# Fitting an antibody to a HEAT repeat protein

How can an antibody cover exposed hydrophobic side chains while accommodating the charges scattered among them? This is the problem posed by a site of helices and a loop on a HEAT repeat domain-containing protein from Desulfobacterales. All structures and outcomes here are computed predictions, plausible but untested by experiment.

Target sequence: MHRTTKNDPFGNLMDWGPVLDILGELADDGKLTKYQPGLIRILRYKGNWQLREEALKRVGEVQEPSDELILQVIDILDDDNIYYDARILAGNALVQLLKNLPDNYNHEISTAVQKVIDKHRKIPQPRFFKNALEYFHSELRQTPLFMN

Starting antibody Fv: VH: EVQLQESGPSLVKPSQTLSLTCSVTGDSVTLYFWSWIRKFPGNKLEYMGYIFLRGFTYYHPSLKSRISITRDTSKNQYYLQLNSVTTEDTATYYCARFGFDYWGQGTSVTVSS VL: DIVLTQSPATLSVTPGDSVSLSCRASQSVDDFLHWYQQKSHESPRLLIKYAKTLESGIPSRFSGSGSGTDFTLSINSVETEDFGMYFCQQLEDDPATFGGGTKLEIK

Backbone model:
Amino acid sequence: MHRTTKNDPFGNLMDWGPVLDILGELADDGKLTKYQPGLIRILRYKGNWQLREEALKRVGEVQEPSDELILQVIDILDDDNIYYDARILAGNALVQLLKNLPDNYNHEISTAVQKVIDKHRKIPQPRFFKNALEYFHSELRQTPLFMN
Amino acid sequence: EVQLQESGPSLVKPSQTLSLTCSVTGDSVTLYFWSWIRKFPGNKLEYMGYIFLRGFTYYHPSLKSRISITRDTSKNQYYLQLNSVTTEDTATYYCARFGFDYWGQGTSVTVSS
Amino acid sequence: DIVLTQSPATLSVTPGDSVSLSCRASQSVDDFLHWYQQKSHESPRLLIKYAKTLESGIPSRFSGSGSGTDFTLSINSVETEDFGMYFCQQLEDDPATFGGGTKLEIK
């Protein structure tokens, strides 16, 4: 059983009702930035894709995202074994996260993002997902990390 | 949990504009793709278009000159406008979330003088 | 536009029969094809997504198969609630066209 910590208040992810309540409250109160380790743990939890989806809907609201959080969101977008709706939520969250990054942010991350988007634009995808990838590509090229 | 409900006129005169509203609860119209589909007499379905995230739209080419899909995020609604209608636009109109797991109940629209 | 041809147009069966409904695409749509059921006075209901994946809440007697241009919806042991219209839809290219439908009716 996972115990709550200072930066991970969510508890046992198998007990997902309370986890969703805490997630919603923290997000509505604008407090997600302090609980990124907990968000990452939720996003990695393969036992409940609905919980992961709800986290993806809100994770873009984090104002000072860590490299680990951004990479976790990238990993979801990159995973062909995850259904398209969740990957679209990840792409949207990524656009939100990268637009709010400080000027001195890590270029390694921008390379990883570009690589994932370019990869998936070149393989068979349903048209709506291709359109989503084009949208993400366009939005990300407007950020300082991609304009160099 | 996600619910969509169409509203608008059931009768529109030729050459006028058809305007429909889709009211969405349980999810935000700023997430996913939000679509309009219509079913003609004789059970033919036509995908009309969608609005996505920050207002990106797609329209069926045959409708592109007459169609507009817009939204109001504060009301959590999105809209169909179809200009210069003819009797051939008589159909049941559905709003649906793309992925097509959630559909409205449909609204019947007749175009007649 | 990608044309989807459904056959037969009408299929008359007795409850308990097993049936297969065909959808053929005018060009390859990979596995980007959905199946819907629509009963009278109801909105369409998603049954199968991406050719083979059963939607949550849909009975296991429904299954989908195929890829490319030839697709099949199978219903093992038809029940009385299964009668109605069945449509396929491709998502490979815009516009996301629908087939003309197969009516499943009681014999």

HC and LC mark the antibody's heavy and light chain residues, numbered sequentially along each chain; all other residues are the target's. Each trial edits the running best, initially the starting design, and is compared with it.

## 1. What does HC F98I do in CDR-H3?

Result: Predicted affinity increases, and the edit is carried forward. Isoleucine keeps phenylalanine's contact with target Phe128, while HC Phe33 gains contacts with target Ile88 and Ala132. The smaller side chain may let its surroundings settle closer.

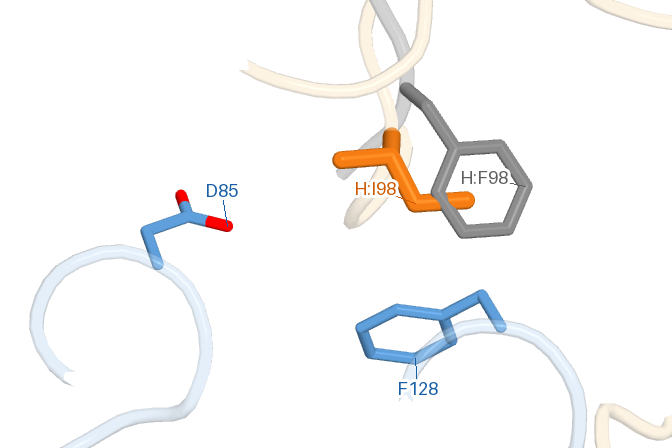
HC F98I, with the old side chain gray, the new one orange, and target Asp85 and Phe128 blue. Dashes in these pictures mark polar contacts in a single prediction; the text goes by what most predictions agree on, which may be fewer bonds.

## 2. What follows from HC R54M with LC F32P?

Result: The pair is predicted to impair binding severely and is dropped. Previously, HC Arg54 in CDR-H2 lies against target Tyr135, and LC Phe32 in CDR-L1 covers the target loop from Pro124 to Pro126. The variant cannot be placed reliably, and either edit could be responsible.

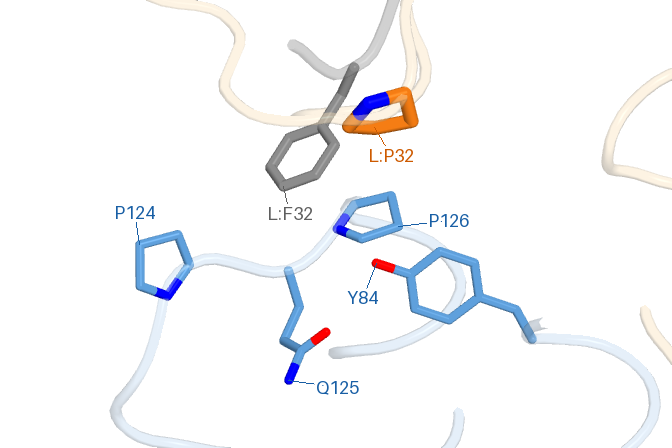
LC F32P, laid onto the earlier design's pose, beside target Tyr84, Pro124, Gln125 and Pro126.

## 3. How does LC D94G fare in CDR-L3?

Result: Predicted affinity falls sharply, so aspartate stays. It rests against target Arg127 and hydrogen-bonds to Asn131. Glycine removes that side chain and may loosen the loop, which could explain why no dependable complex emerges.

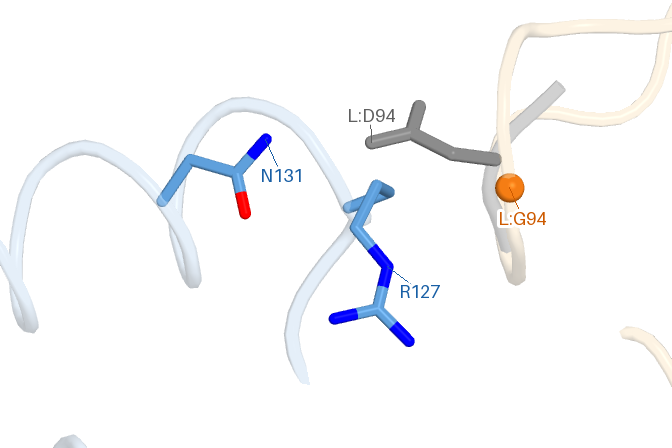
LC D94G beside target Arg127 and Asn131.

## 4. What happens with LC F32Q and LC Y50L?

Result: A large decrease in predicted affinity rules out the pair. LC Phe32 covers the target loop, and LC Tyr50 in CDR-L2 meets Tyr84 and Pro126. Without them, the binding geometry is uncertain. Aromatic faces suit proline rings, so lost packing is a plausible cause.

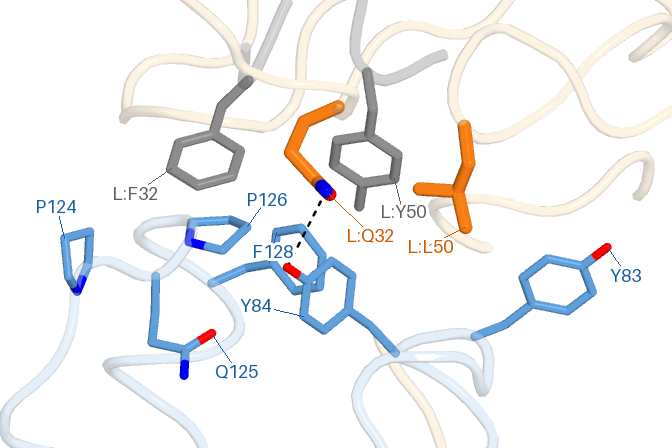
LC F32Q and LC Y50L near target Tyr84, Pro124, Gln125 and Pro126.

## 5. What do LC L91Y and LC D93Q do in CDR-L3?

Result: Predicted affinity is about the same, and neither edit is kept. LC Tyr91 preserves the backbone hydrogen bond to target Arg127 and the contact with Phe128, and adds packing against Arg127. LC Gln93 loses the salt bridge to that arginine, while LC Glu92 gains a backbone hydrogen bond to it. Gains and losses may cancel.

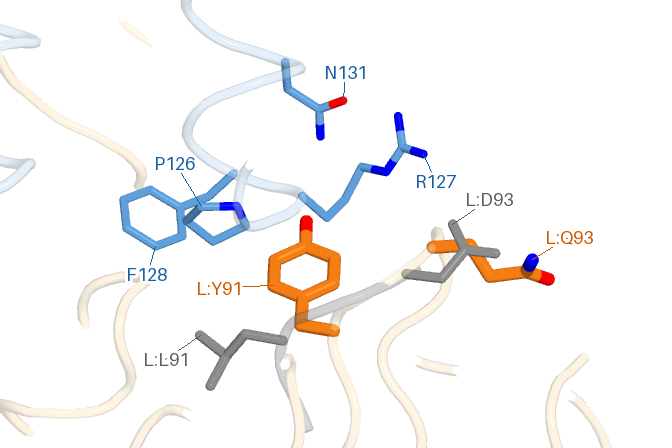
LC L91Y and LC D93Q near target Arg127 and Phe128.

## 6. How does HC Y32F fare in CDR-H1?

Result: Predicted binding hardly changes, and tyrosine stays. Both rings sit against target Asp85 and Leu89, suggesting that the hydroxyl contributes little.

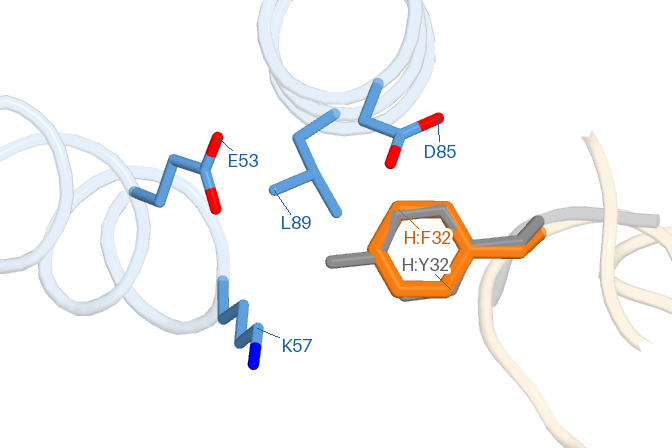
HC Y32F near target Asp85 and Leu89.

## 7. What does HC Y50L do in CDR-H2?

Result: The edit is predicted to impair binding greatly and is discarded. Tyrosine hydrogen-bonds to target Asn131, whereas the shorter, nonpolar leucine makes no consistent contact. Reach and a polar tip probably matter here.

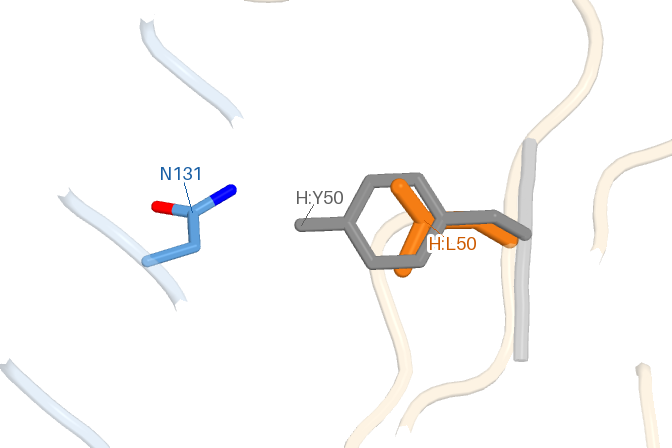
HC Y50L beside target Asn131.

## 8. What follows from LC F32W with LC D93E?

Result: Predicted affinity drops steeply, and the running best stands. The original residues cover the target loop and form a salt bridge with Arg127, respectively; the variant has no trustworthy placement. Both edits conserve chemical character but add size, so crowding is possible at either position.

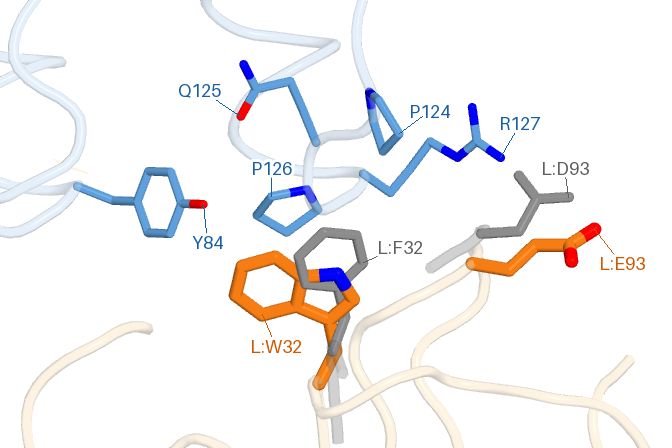
LC F32W and LC D93E near target Pro124, Gln125, Pro126 and Arg127.

## 9. What happens with HC Y32N and HC R54G?

Result: The pair leaves predicted affinity roughly level and is not adopted. Tyrosine's packing against target Asp85 and Leu89 gives way to glancing contact with Asp85 and Ile88. Glycine only grazes Tyr135, where arginine rested. The contacts do not explain why these losses cost so little.

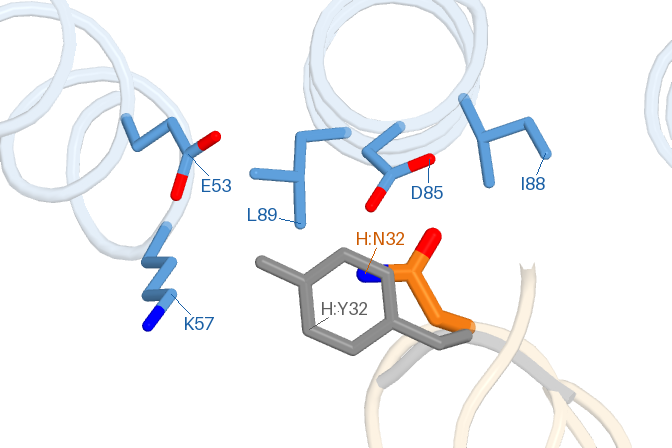
HC Y32N near target Asp85, Ile88 and Leu89.

## 10. How does HC R97E fare in CDR-H3?

Result: Binding is predicted to be much weaker, so arginine stays. It forms a salt bridge with target Asp85. Glutamate would turn attraction into repulsion, a likely reason the variant finds no convincing bound arrangement.

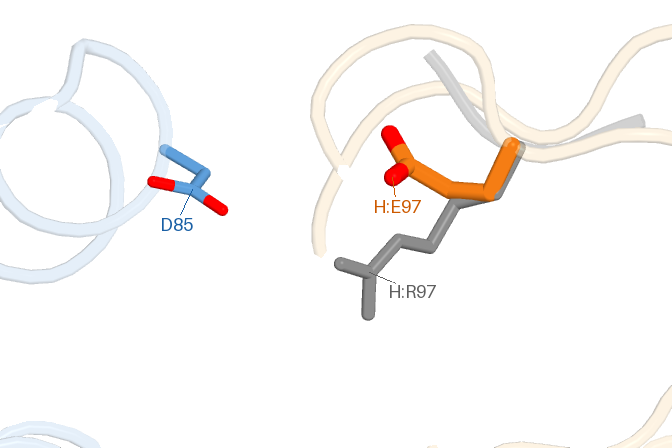
HC R97E beside target Asp85.

## 11. What does HC G99P do in CDR-H3?

Result: The edit is predicted to improve binding greatly and joins the running best. Glycine has no lasting target contact, but proline presses against Phe128. Its ring supplies nonpolar surface and may also hold the antibody loop in a suitable shape.

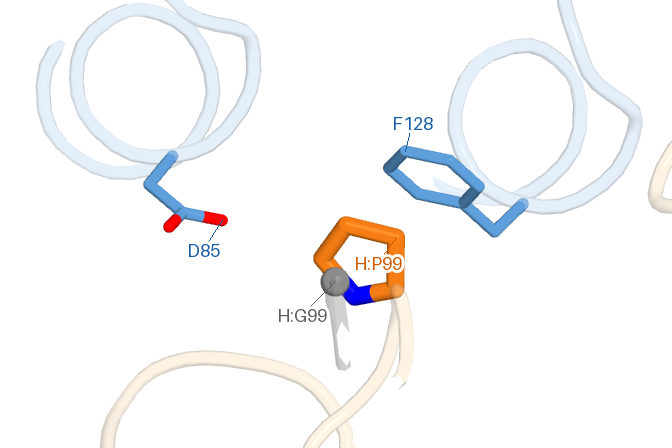
HC G99P near target Asp85 and Phe128.

## 12. What happens with HC Y32R in CDR-H1?

Result: Predicted affinity decreases, and the edit is dropped. Arginine trades packing against target Asp85 and Leu89 for salt bridges with Glu53 and Asp85, but also approaches the positive Lys57. Repulsion and the cost of stripping water from charges may outweigh the new bridges.

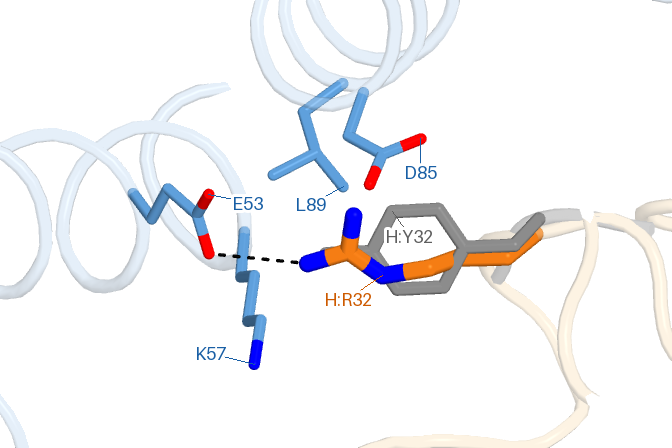
HC Y32R among target Glu53, Lys57, Asp85 and Leu89.

## 13. What follows from HC Y32G with LC E92L?

Result: Together they are predicted to impair binding severely, and neither is kept. Beforehand, HC Tyr32 lies against target Asp85 and Leu89, while LC Glu92 in CDR-L3 skims Gln125, Arg127 and Lys130. Afterward, the antibody's position is uncertain. Added flexibility or lost negative charge could contribute, but the trial cannot separate them.

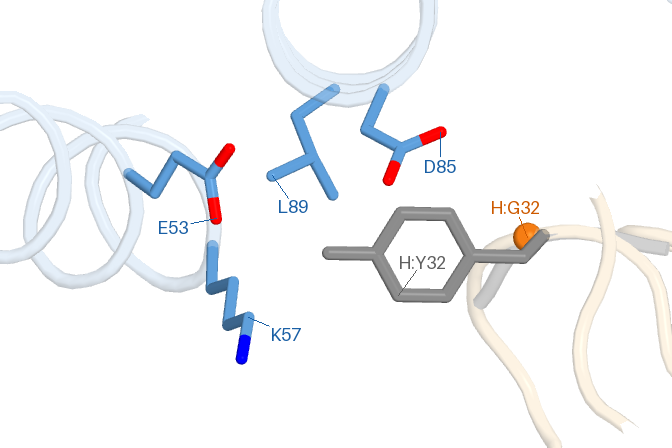
HC Y32G near target Asp85 and Leu89.

## 14. How does HC L31K fare in CDR-H1?

Result: Predicted affinity decreases greatly, so leucine stays. Leucine contacts target Lys57 and Leu89, whereas lysine retains only Leu89. HC Arg54 also loses a hydrogen bond to target Tyr135. A positive charge near Lys57 may disturb the wider fit.

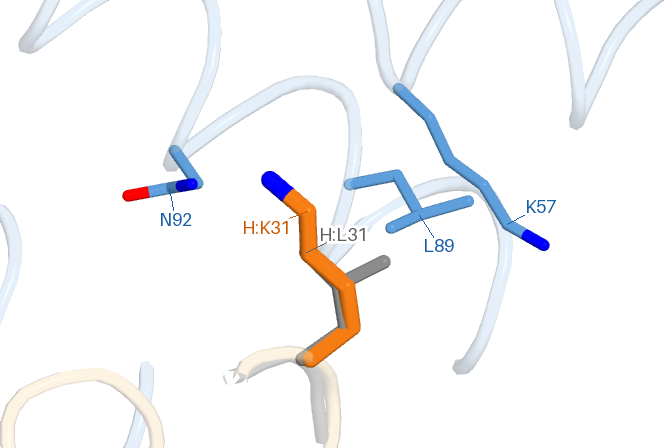
HC L31K near target Lys57, Leu89 and Asn92.

## 15. What happens with HC L53F and LC D30H?

Result: The pair is predicted to improve binding, and both edits are carried forward. In CDR-H2, phenylalanine keeps leucine's contacts with target Asn92 and Tyr135, reaches Ile88 and Phe136, and adds a backbone hydrogen bond to Tyr135. HC Arg54 also gains packing against Tyr135. In CDR-L1, histidine rests on target Pro124, which aspartate only brushes. Both rings plausibly fill space, though neither can be credited alone.

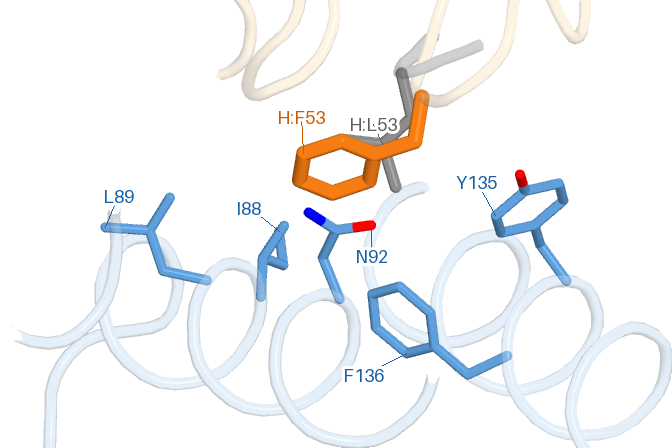
HC L53F among target Ile88, Asn92, Tyr135 and Phe136.

## 16. What does LC E92D do in CDR-L3?

Result: Predicted affinity is essentially unchanged, and glutamate stays. It lightly touches target Arg127 and Lys130, while aspartate grazes only Arg127. With the charge preserved, length seems to matter little.

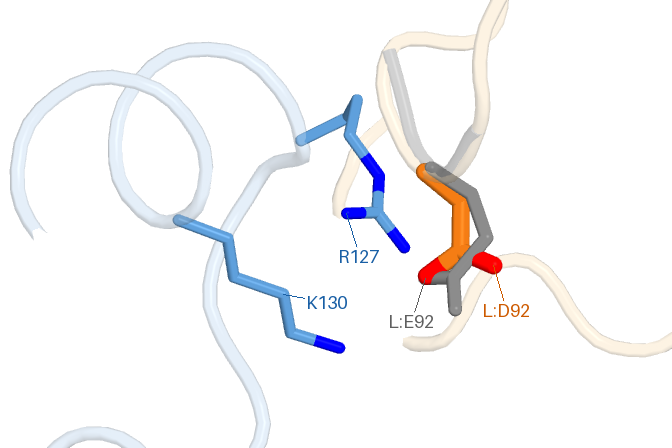
LC E92D near target Arg127 and Lys130.

## The resulting design

The overall best comes from trial 15 and carries HC L53F, HC F98I, HC G99P and LC D30H. It is predicted to bind far better than the start, with a confidently modelled interface.

Final sequence: VH: EVQLQESGPSLVKPSQTLSLTCSVTGDSVTLYFWSWIRKFPGNKLEYMGYIFFRGFTYYHPSLKSRISITRDTSKNQYYLQLNSVTTEDTATYYCARIPFDYWGQGTSVTVSS VL: DIVLTQSPATLSVTPGDSVSLSCRASQSVHDFLHWYQQKSHESPRLLIKYAKTLESGIPSRFSGSGSGTDFTLSINSVETEDFGMYFCQQLEDDPATFGGGTKLEIK

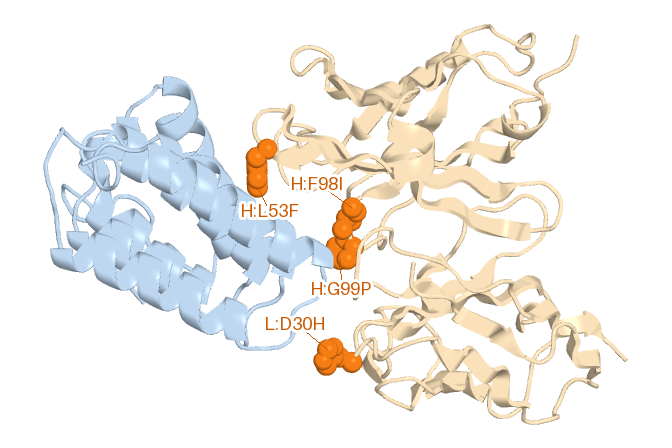
The final complex, with the target pale blue, the antibody pale orange and side chains that differ from the start as orange spheres.

## What this target wants

The predictions favor close nonpolar packing around target Phe128, with isoleucine at HC 98 and proline at HC 99 alongside HC Phe33. They also favor rings on two other surfaces: HC Phe52 and HC Phe53 against target Ile88, Tyr135 and Phe136, and LC His30, LC Phe32 and LC Tyr50 along the target loop and Tyr84. That evidence rests on contacts and paired edits, though every pair replacing LC Phe32 fares far worse.

Among polar partners, the predictions favor tyrosine at HC 50 and aspartate at LC 94 for target Asn131, and arginine at HC 97 for target Asp85. There is more latitude at HC 32, HC 54 and LC 91 to 93, where some replacements are tolerated.

For predicted affinity, keep a nonpolar leucine at HC 31, and avoid adding positive charge near target Lys57, placing an acid at HC 97, or removing either hydrogen-bond partner of target Asn131.